# Shaping a nanobody against a fungal EthD domain

The target is an EthD domain-containing protein from the fungus Clonostachys.

Target sequence: MFSQSNITVLYQSCPDGNGSFNIEYYVEKHMKLVEKAWKAVGIQAWQVIKFAGQPAGSPQPYCAAAIVTFDSRDGAERALQAEETKEVFGDVPNFTNLTPLLMTGDVSGRWVTSSSEQC

The binder is a nanobody of 115 residues, numbered sequentially rather than by an antibody scheme.

Starting sequence: EVQLVESGGGLVQAGESLRLSCAASGSLSEIYAYGWYRQPPGKQREGVAAISSSGKIKYAESVKGRFAISKANAKNTVYLQMNSLRPEDTAVYYCKVYELNYGYWGQGTQVTVSS

The site on the target runs from a helical stretch (T85 to N94) through a loop (T96 to T99) into a strand (P100 to L102), with N18 nearby. Nothing here was measured: every structure and outcome is a computed prediction. Each design alters the current lead, the best so far, and is compared with it.

## 1. Does Y102→P enhance affinity, reduce it or leave it alone?

It sharply reduces predicted affinity. The binder's Y102, in CDR3, only grazes target T99, yet with proline the model cannot place the nanobody reliably. Proline may restrict a backbone shape the loop needs.

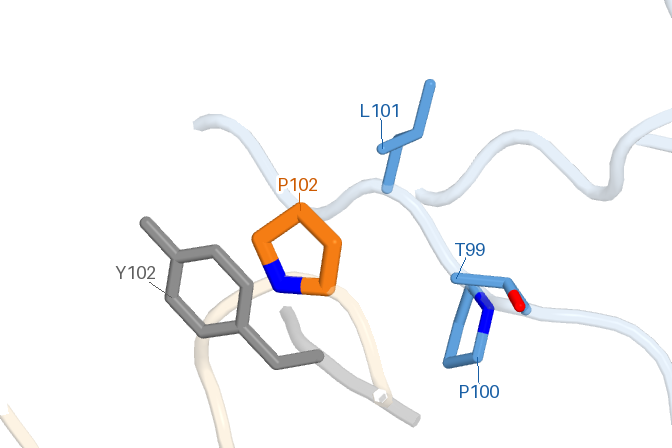
Y102→P near target T99, P100 and L101, with the old side chain gray, the new one orange and target residues blue. Dashes in these pictures mark polar contacts in a single prediction; the description keeps to bonds found in a majority of the models.

## 2. Does Y98→S do anything to binding?

Yes, modelled binding is far weaker. Y98 in CDR3 rests on target V92 and P93 and hydrogen-bonds to the T96 backbone. Serine gives no dependable complex, probably because it is too small to cover that patch.

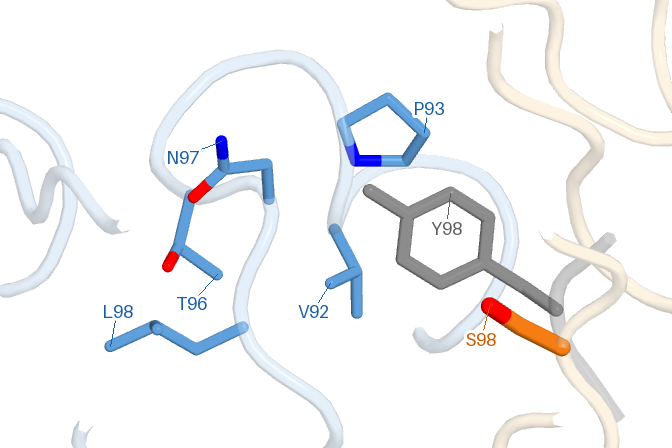
Y98→S near target V92, P93 and T96.

## 3. Should we expect S52→T to boost binding?

No, expect a steep decline. S52 in CDR2 sits against target G90, and threonine leaves the binding arrangement uncertain. Its extra methyl may be awkward so close to the helix.

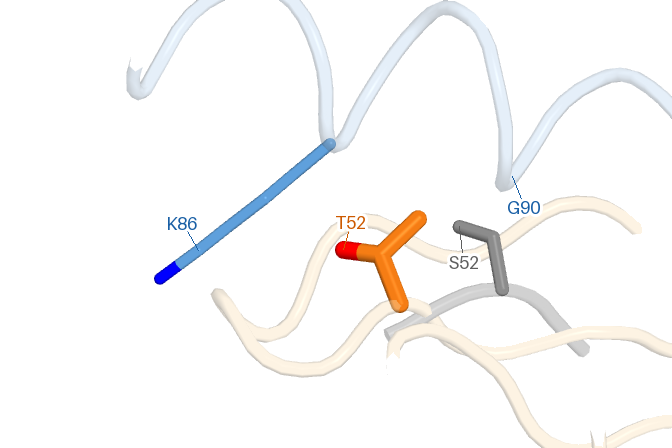
S52→T near target K86 and G90.

## 4. Does N101→H undermine the current lead?

Yes, severely, in the prediction. N101 in CDR3 touches target L102 and hydrogen-bonds to its backbone. No convincing complex emerges with histidine, whose ring may not reproduce that geometry.

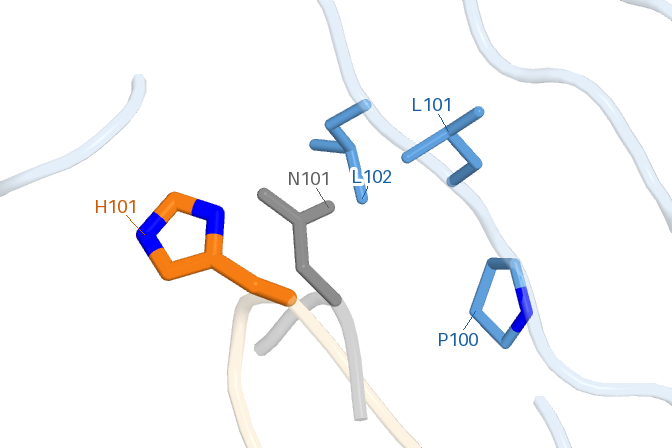
N101→H near target P100, L101 and L102.

## 5. Is binding gained or reduced with E30→L?

Predicted binding is greatly reduced. E30 in CDR1 forms a salt bridge with target K86. Leucine cannot pair with that charge, which may be why the model no longer settles on a placement.

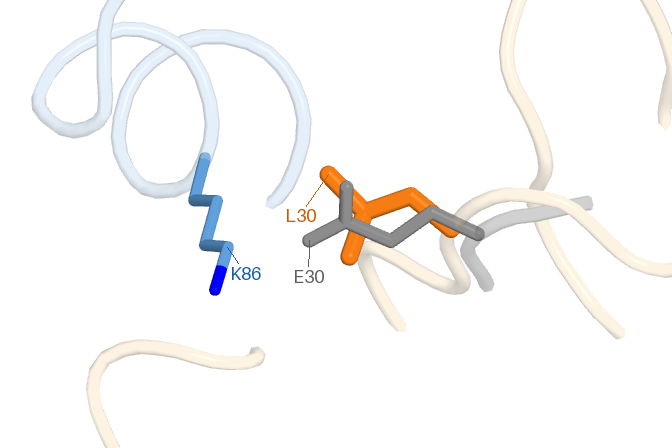
E30→L near target K86.

## 6. Is K58→R helpful, harmful or neutral?

It is about neutral for predicted affinity. K58 in CDR2 lies against target N94 and hydrogen-bonds to its backbone. Arginine does the same and also reaches target Y25, to no clear benefit. The starting design remains the current lead.

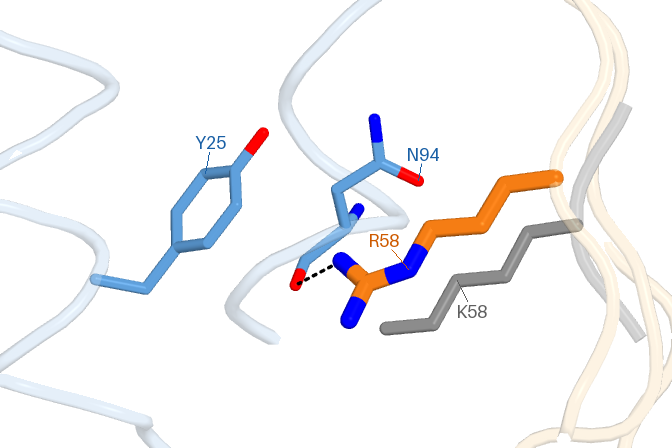
K58→R near target Y25 and N94.

## 7. Does S54→T affect binding at all?

Yes, it strengthens modelled binding. S54 in CDR2 hardly reaches target E87, whereas threonine nestles against it and forms a hydrogen bond. The added methyl may help orient the hydroxyl. This design becomes the current lead.

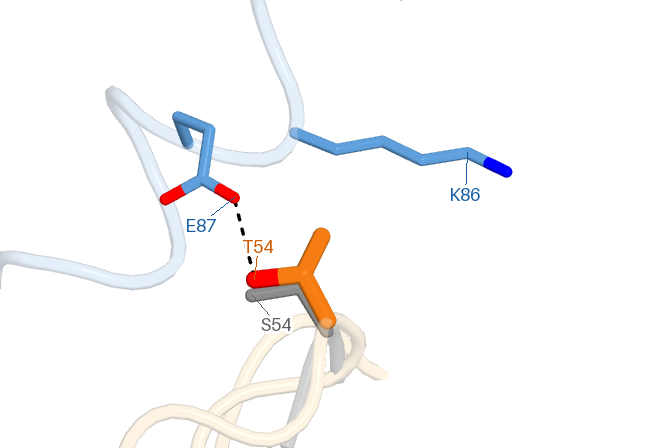
S54→T near target K86 and E87.

## 8. Is a boost likely from N101→R?

No, a large drop is predicted. Asparagine hydrogen-bonds to the backbone of target L102, while arginine yields no trustworthy complex. It is plausibly too long for such a close contact.

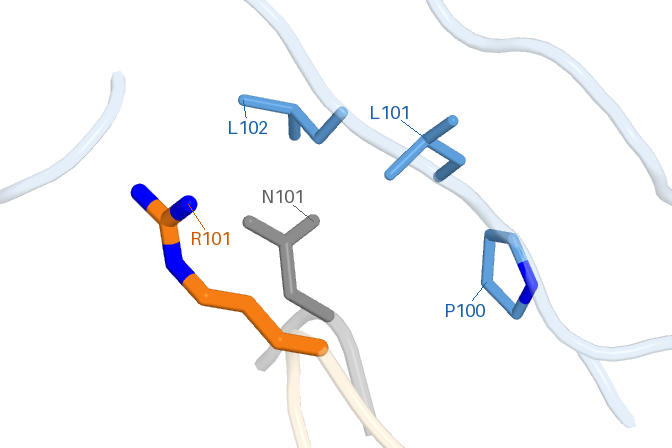
N101→R near target P100, L101 and L102.

## 9. Does Y102→G undercut what already works?

No, it builds on it, with better predicted binding. Tyrosine only brushes target T99, and glycine only brushes T99 and P100, so these contacts explain little. Given the proline result, backbone freedom may be what helps. G102 joins T54 in the current lead.

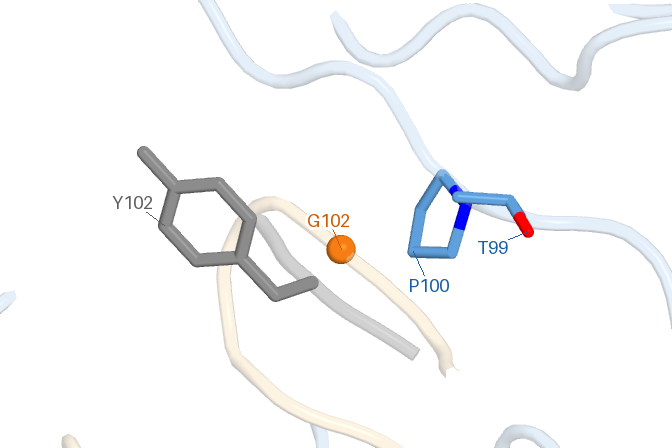
Y102→G near target T99 and P100.

## 10. Do S52→T and Y98→W together gain or lose binding?

Neither: predicted binding is about unchanged. T52 touches target G90 as serine did. W98 keeps V92 and P93, adds N97, and hydrogen-bonds to the target backbone at L98 instead of T96. Meanwhile, the binder's K56 loses its packing against target E87.

Tryptophan might offset a cost from threonine, but the lead has also changed since design 3, so their effects cannot be separated. The pair is not kept.

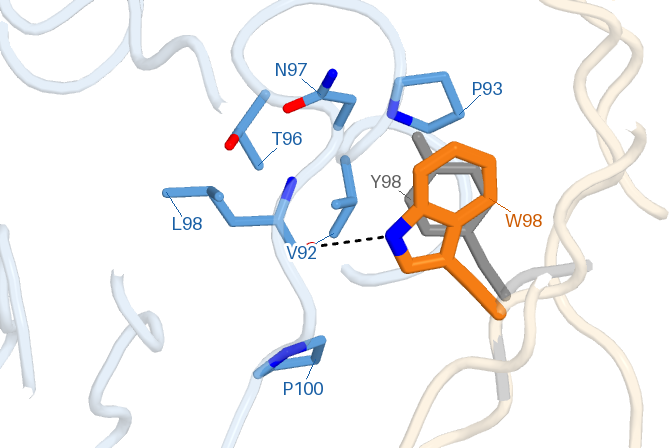
Y98→W near target V92, P93, T96, N97 and L98.

## 11. Does S53→I raise affinity, lower it or make no difference?

It raises predicted affinity. S53 in CDR2 scarcely meets target K86, while isoleucine leans on it. Lysine has a long hydrocarbon stem beneath its charge, a likely match for a greasy side chain. I53 enters the current lead.

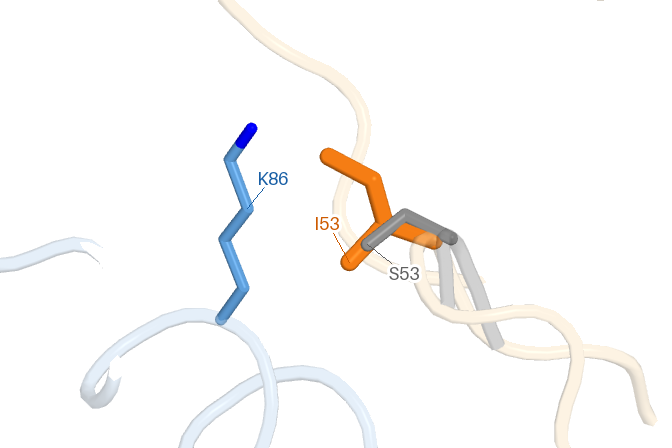
S53→I near target K86.

## 12. Does N101→K matter to binding?

Yes, it greatly weakens binding in the model. In the current lead, N101 touches target L101 and L102 and bonds to the L102 backbone. Lysine makes no lasting contact, and a backbone hydrogen bond now present between binder G102 and target P100 disappears too.

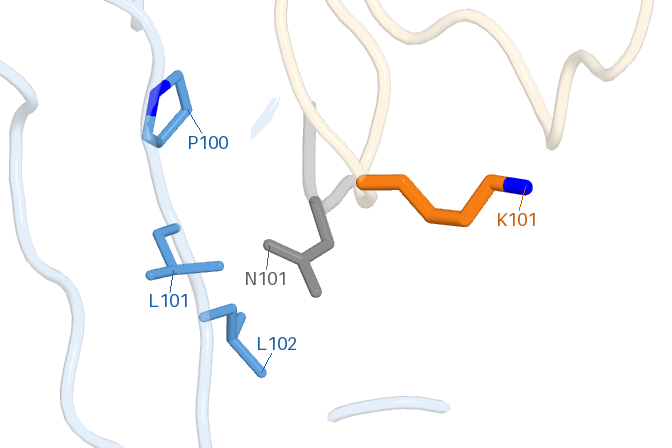
N101→K near target P100, L101 and L102.

## 13. Should A33→T with L100→P improve binding?

No, expect a heavy loss. In CDR1, T33 keeps alanine's contact with target P93 and adds a hydrogen bond to the G90 backbone. In CDR3, leucine spans target F89 and L102, but proline reaches only F89.

The binder's T54 also lets go of target E87, and K58 loses its bond to the N94 backbone. This suggests a wider shift, though neither change can be blamed individually.

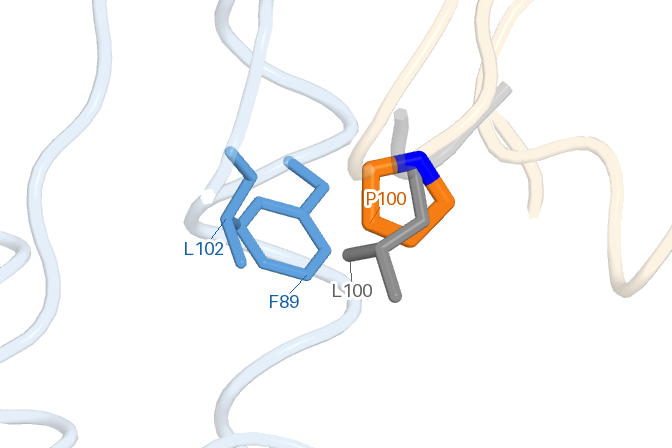
L100→P near target F89 and L102.

## 14. Does Y32→G weaken the current lead's hold?

Yes, the predicted hold is far weaker. Y32 in CDR1 lies across target K86 and F89, while glycine only skims F89 and G90. The binder's N101 also loses touch with target L101. The ring probably supplies packing that a bare backbone cannot.

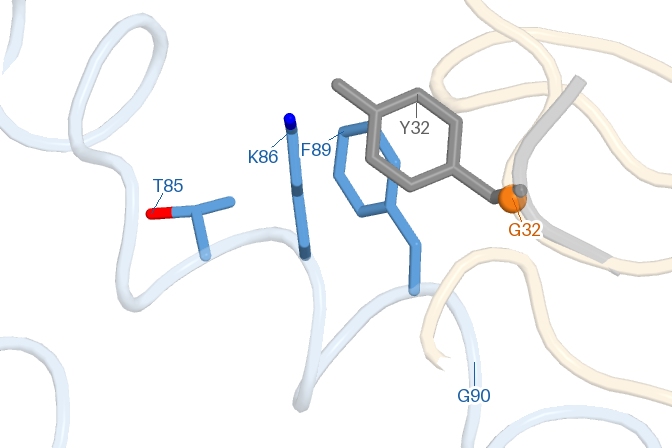
Y32→G near target K86, F89 and G90.

## 15. Does binding rise or fall with S52→H?

It falls steeply in the prediction. Serine fits against target G90, but histidine leaves the model unsure where the nanobody sits. There is probably too little room for a ring.

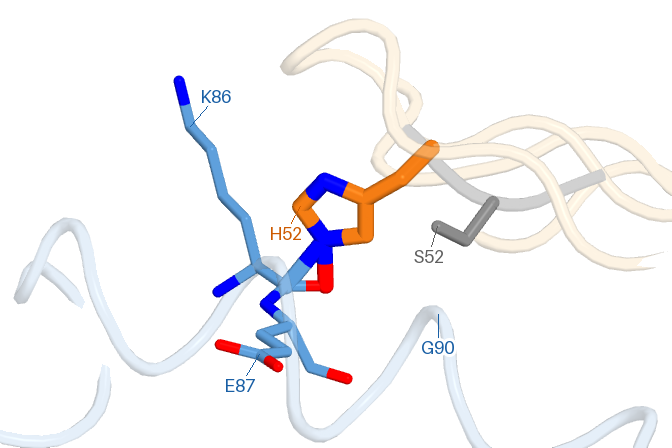
S52→H near target K86, E87 and G90.

## 16. Is N101→V favorable, unfavorable or neutral?

It is strongly unfavorable for predicted affinity. Valine retains asparagine's contacts with target L101 and L102 but loses the hydrogen bond to the L102 backbone. Even beside two leucines, hydrophobic contact seems insufficient.

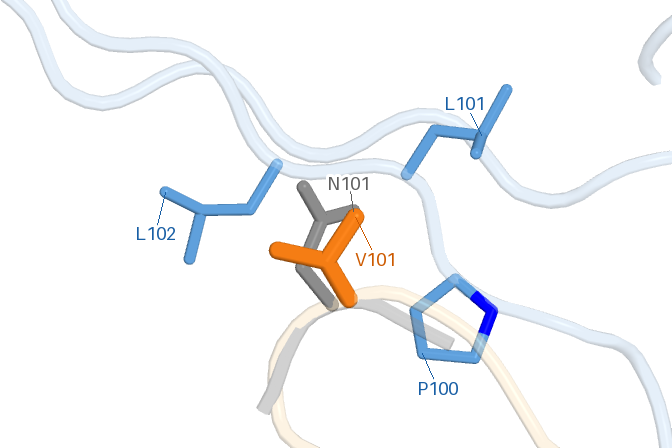
N101→V near target P100, L101 and L102.

## 17. Do S52→H and G103→S have any effect on binding?

Yes, modelled binding is much weaker, with no reliable complex. In the current lead, S52 meets target G90, and G103 in CDR3 lightly touches target T99. Histidine alone was already damaging, so all we learn about S103 is that it does not rescue it.

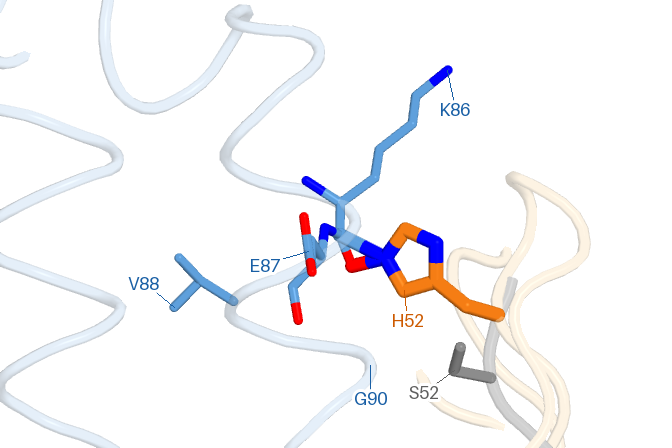
S52→H near target K86, E87 and G90.

## 18. Can we expect a boost from N101→Y?

No, expect a decline, though a milder one than with valine or lysine. Tyrosine still touches target L102 but gives up L101 and the backbone hydrogen bond. Its ring may offer partial compensation.

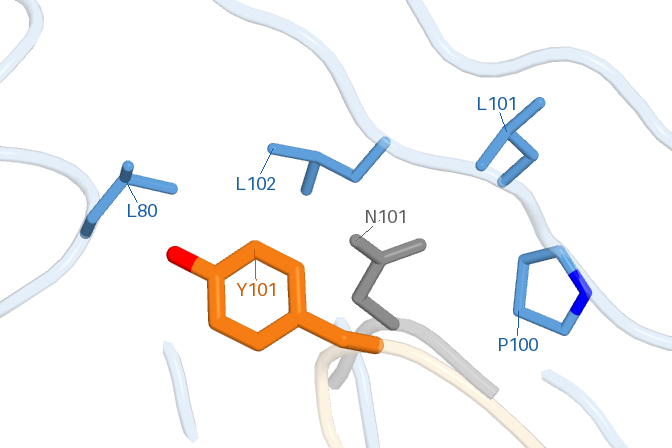
N101→Y near target P100, L101 and L102.

## 19. Do Y98→W and N101→D undermine the current lead?

No, together they improve predicted binding. W98 keeps target V92 and P93, extends to N97 and P100, and trades the T96 backbone hydrogen bond for one to L98. D101, close to asparagine in size and shape, keeps the contact and backbone bond with target L102.

The packing on target L101 goes, as does the bond from binder K58 to the N94 backbone. Neither change was tested alone, so the credit belongs to the pair, and both are kept.

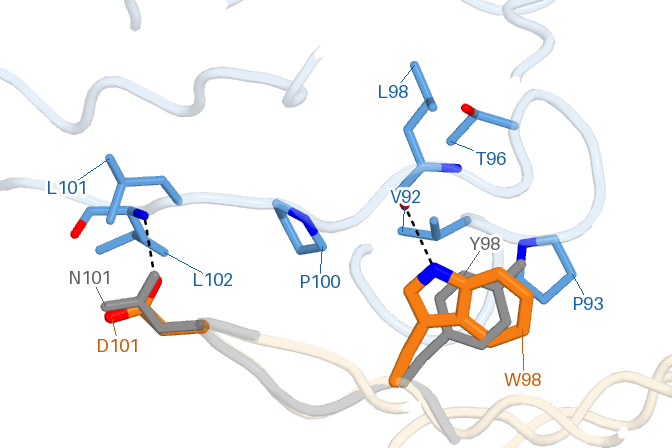
Y98→W and N101→D near target V92, P93, L98, P100 and L102.

## What this target wants

Design 19 is the best overall, combining S53→I, S54→T, Y98→W, N101→D and Y102→G. It is predicted to bind far better than the start, with a confidently modelled interface.

Final sequence: EVQLVESGGGLVQAGESLRLSCAASGSLSEIYAYGWYRQPPGKQREGVAAISITGKIKYAESVKGRFAISKANAKNTVYLQMNSLRPEDTAVYYCKVWELDGGYWGQGTQVTVSS

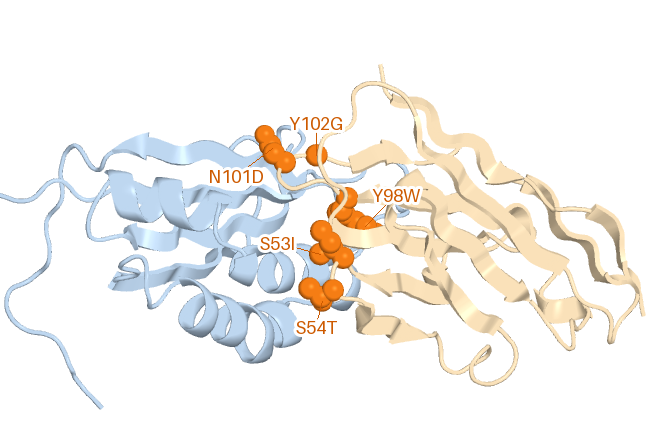
The final complex, with the target pale blue, the binder pale orange and changed side chains as orange spheres.

Along the target's helix, the predictions favor pairing charges and packing around them. Target K86 takes a salt bridge from binder E30 and packing from Y32 and I53, while target E87 takes a salt bridge from K56 and a hydrogen bond from T54. Small serine is the safest choice at binder position 52, facing G90.

Over target V92 and P93, they favor a large aromatic at binder position 98. Along the loop and strand, the best design has binder K96 bonding to N97 and T99, L100 spanning F89 and L102, and G102 bonding backbone to backbone with P100. Binder position 101 seems to need a short polar side chain, asparagine or aspartate, that can bond to the target's L102 backbone.

The predictions argue against stripping the binder's rings at 32 or 98, losing the acid at 30, crowding 52, placing proline at 102, or making 101 long, bulky or purely hydrophobic.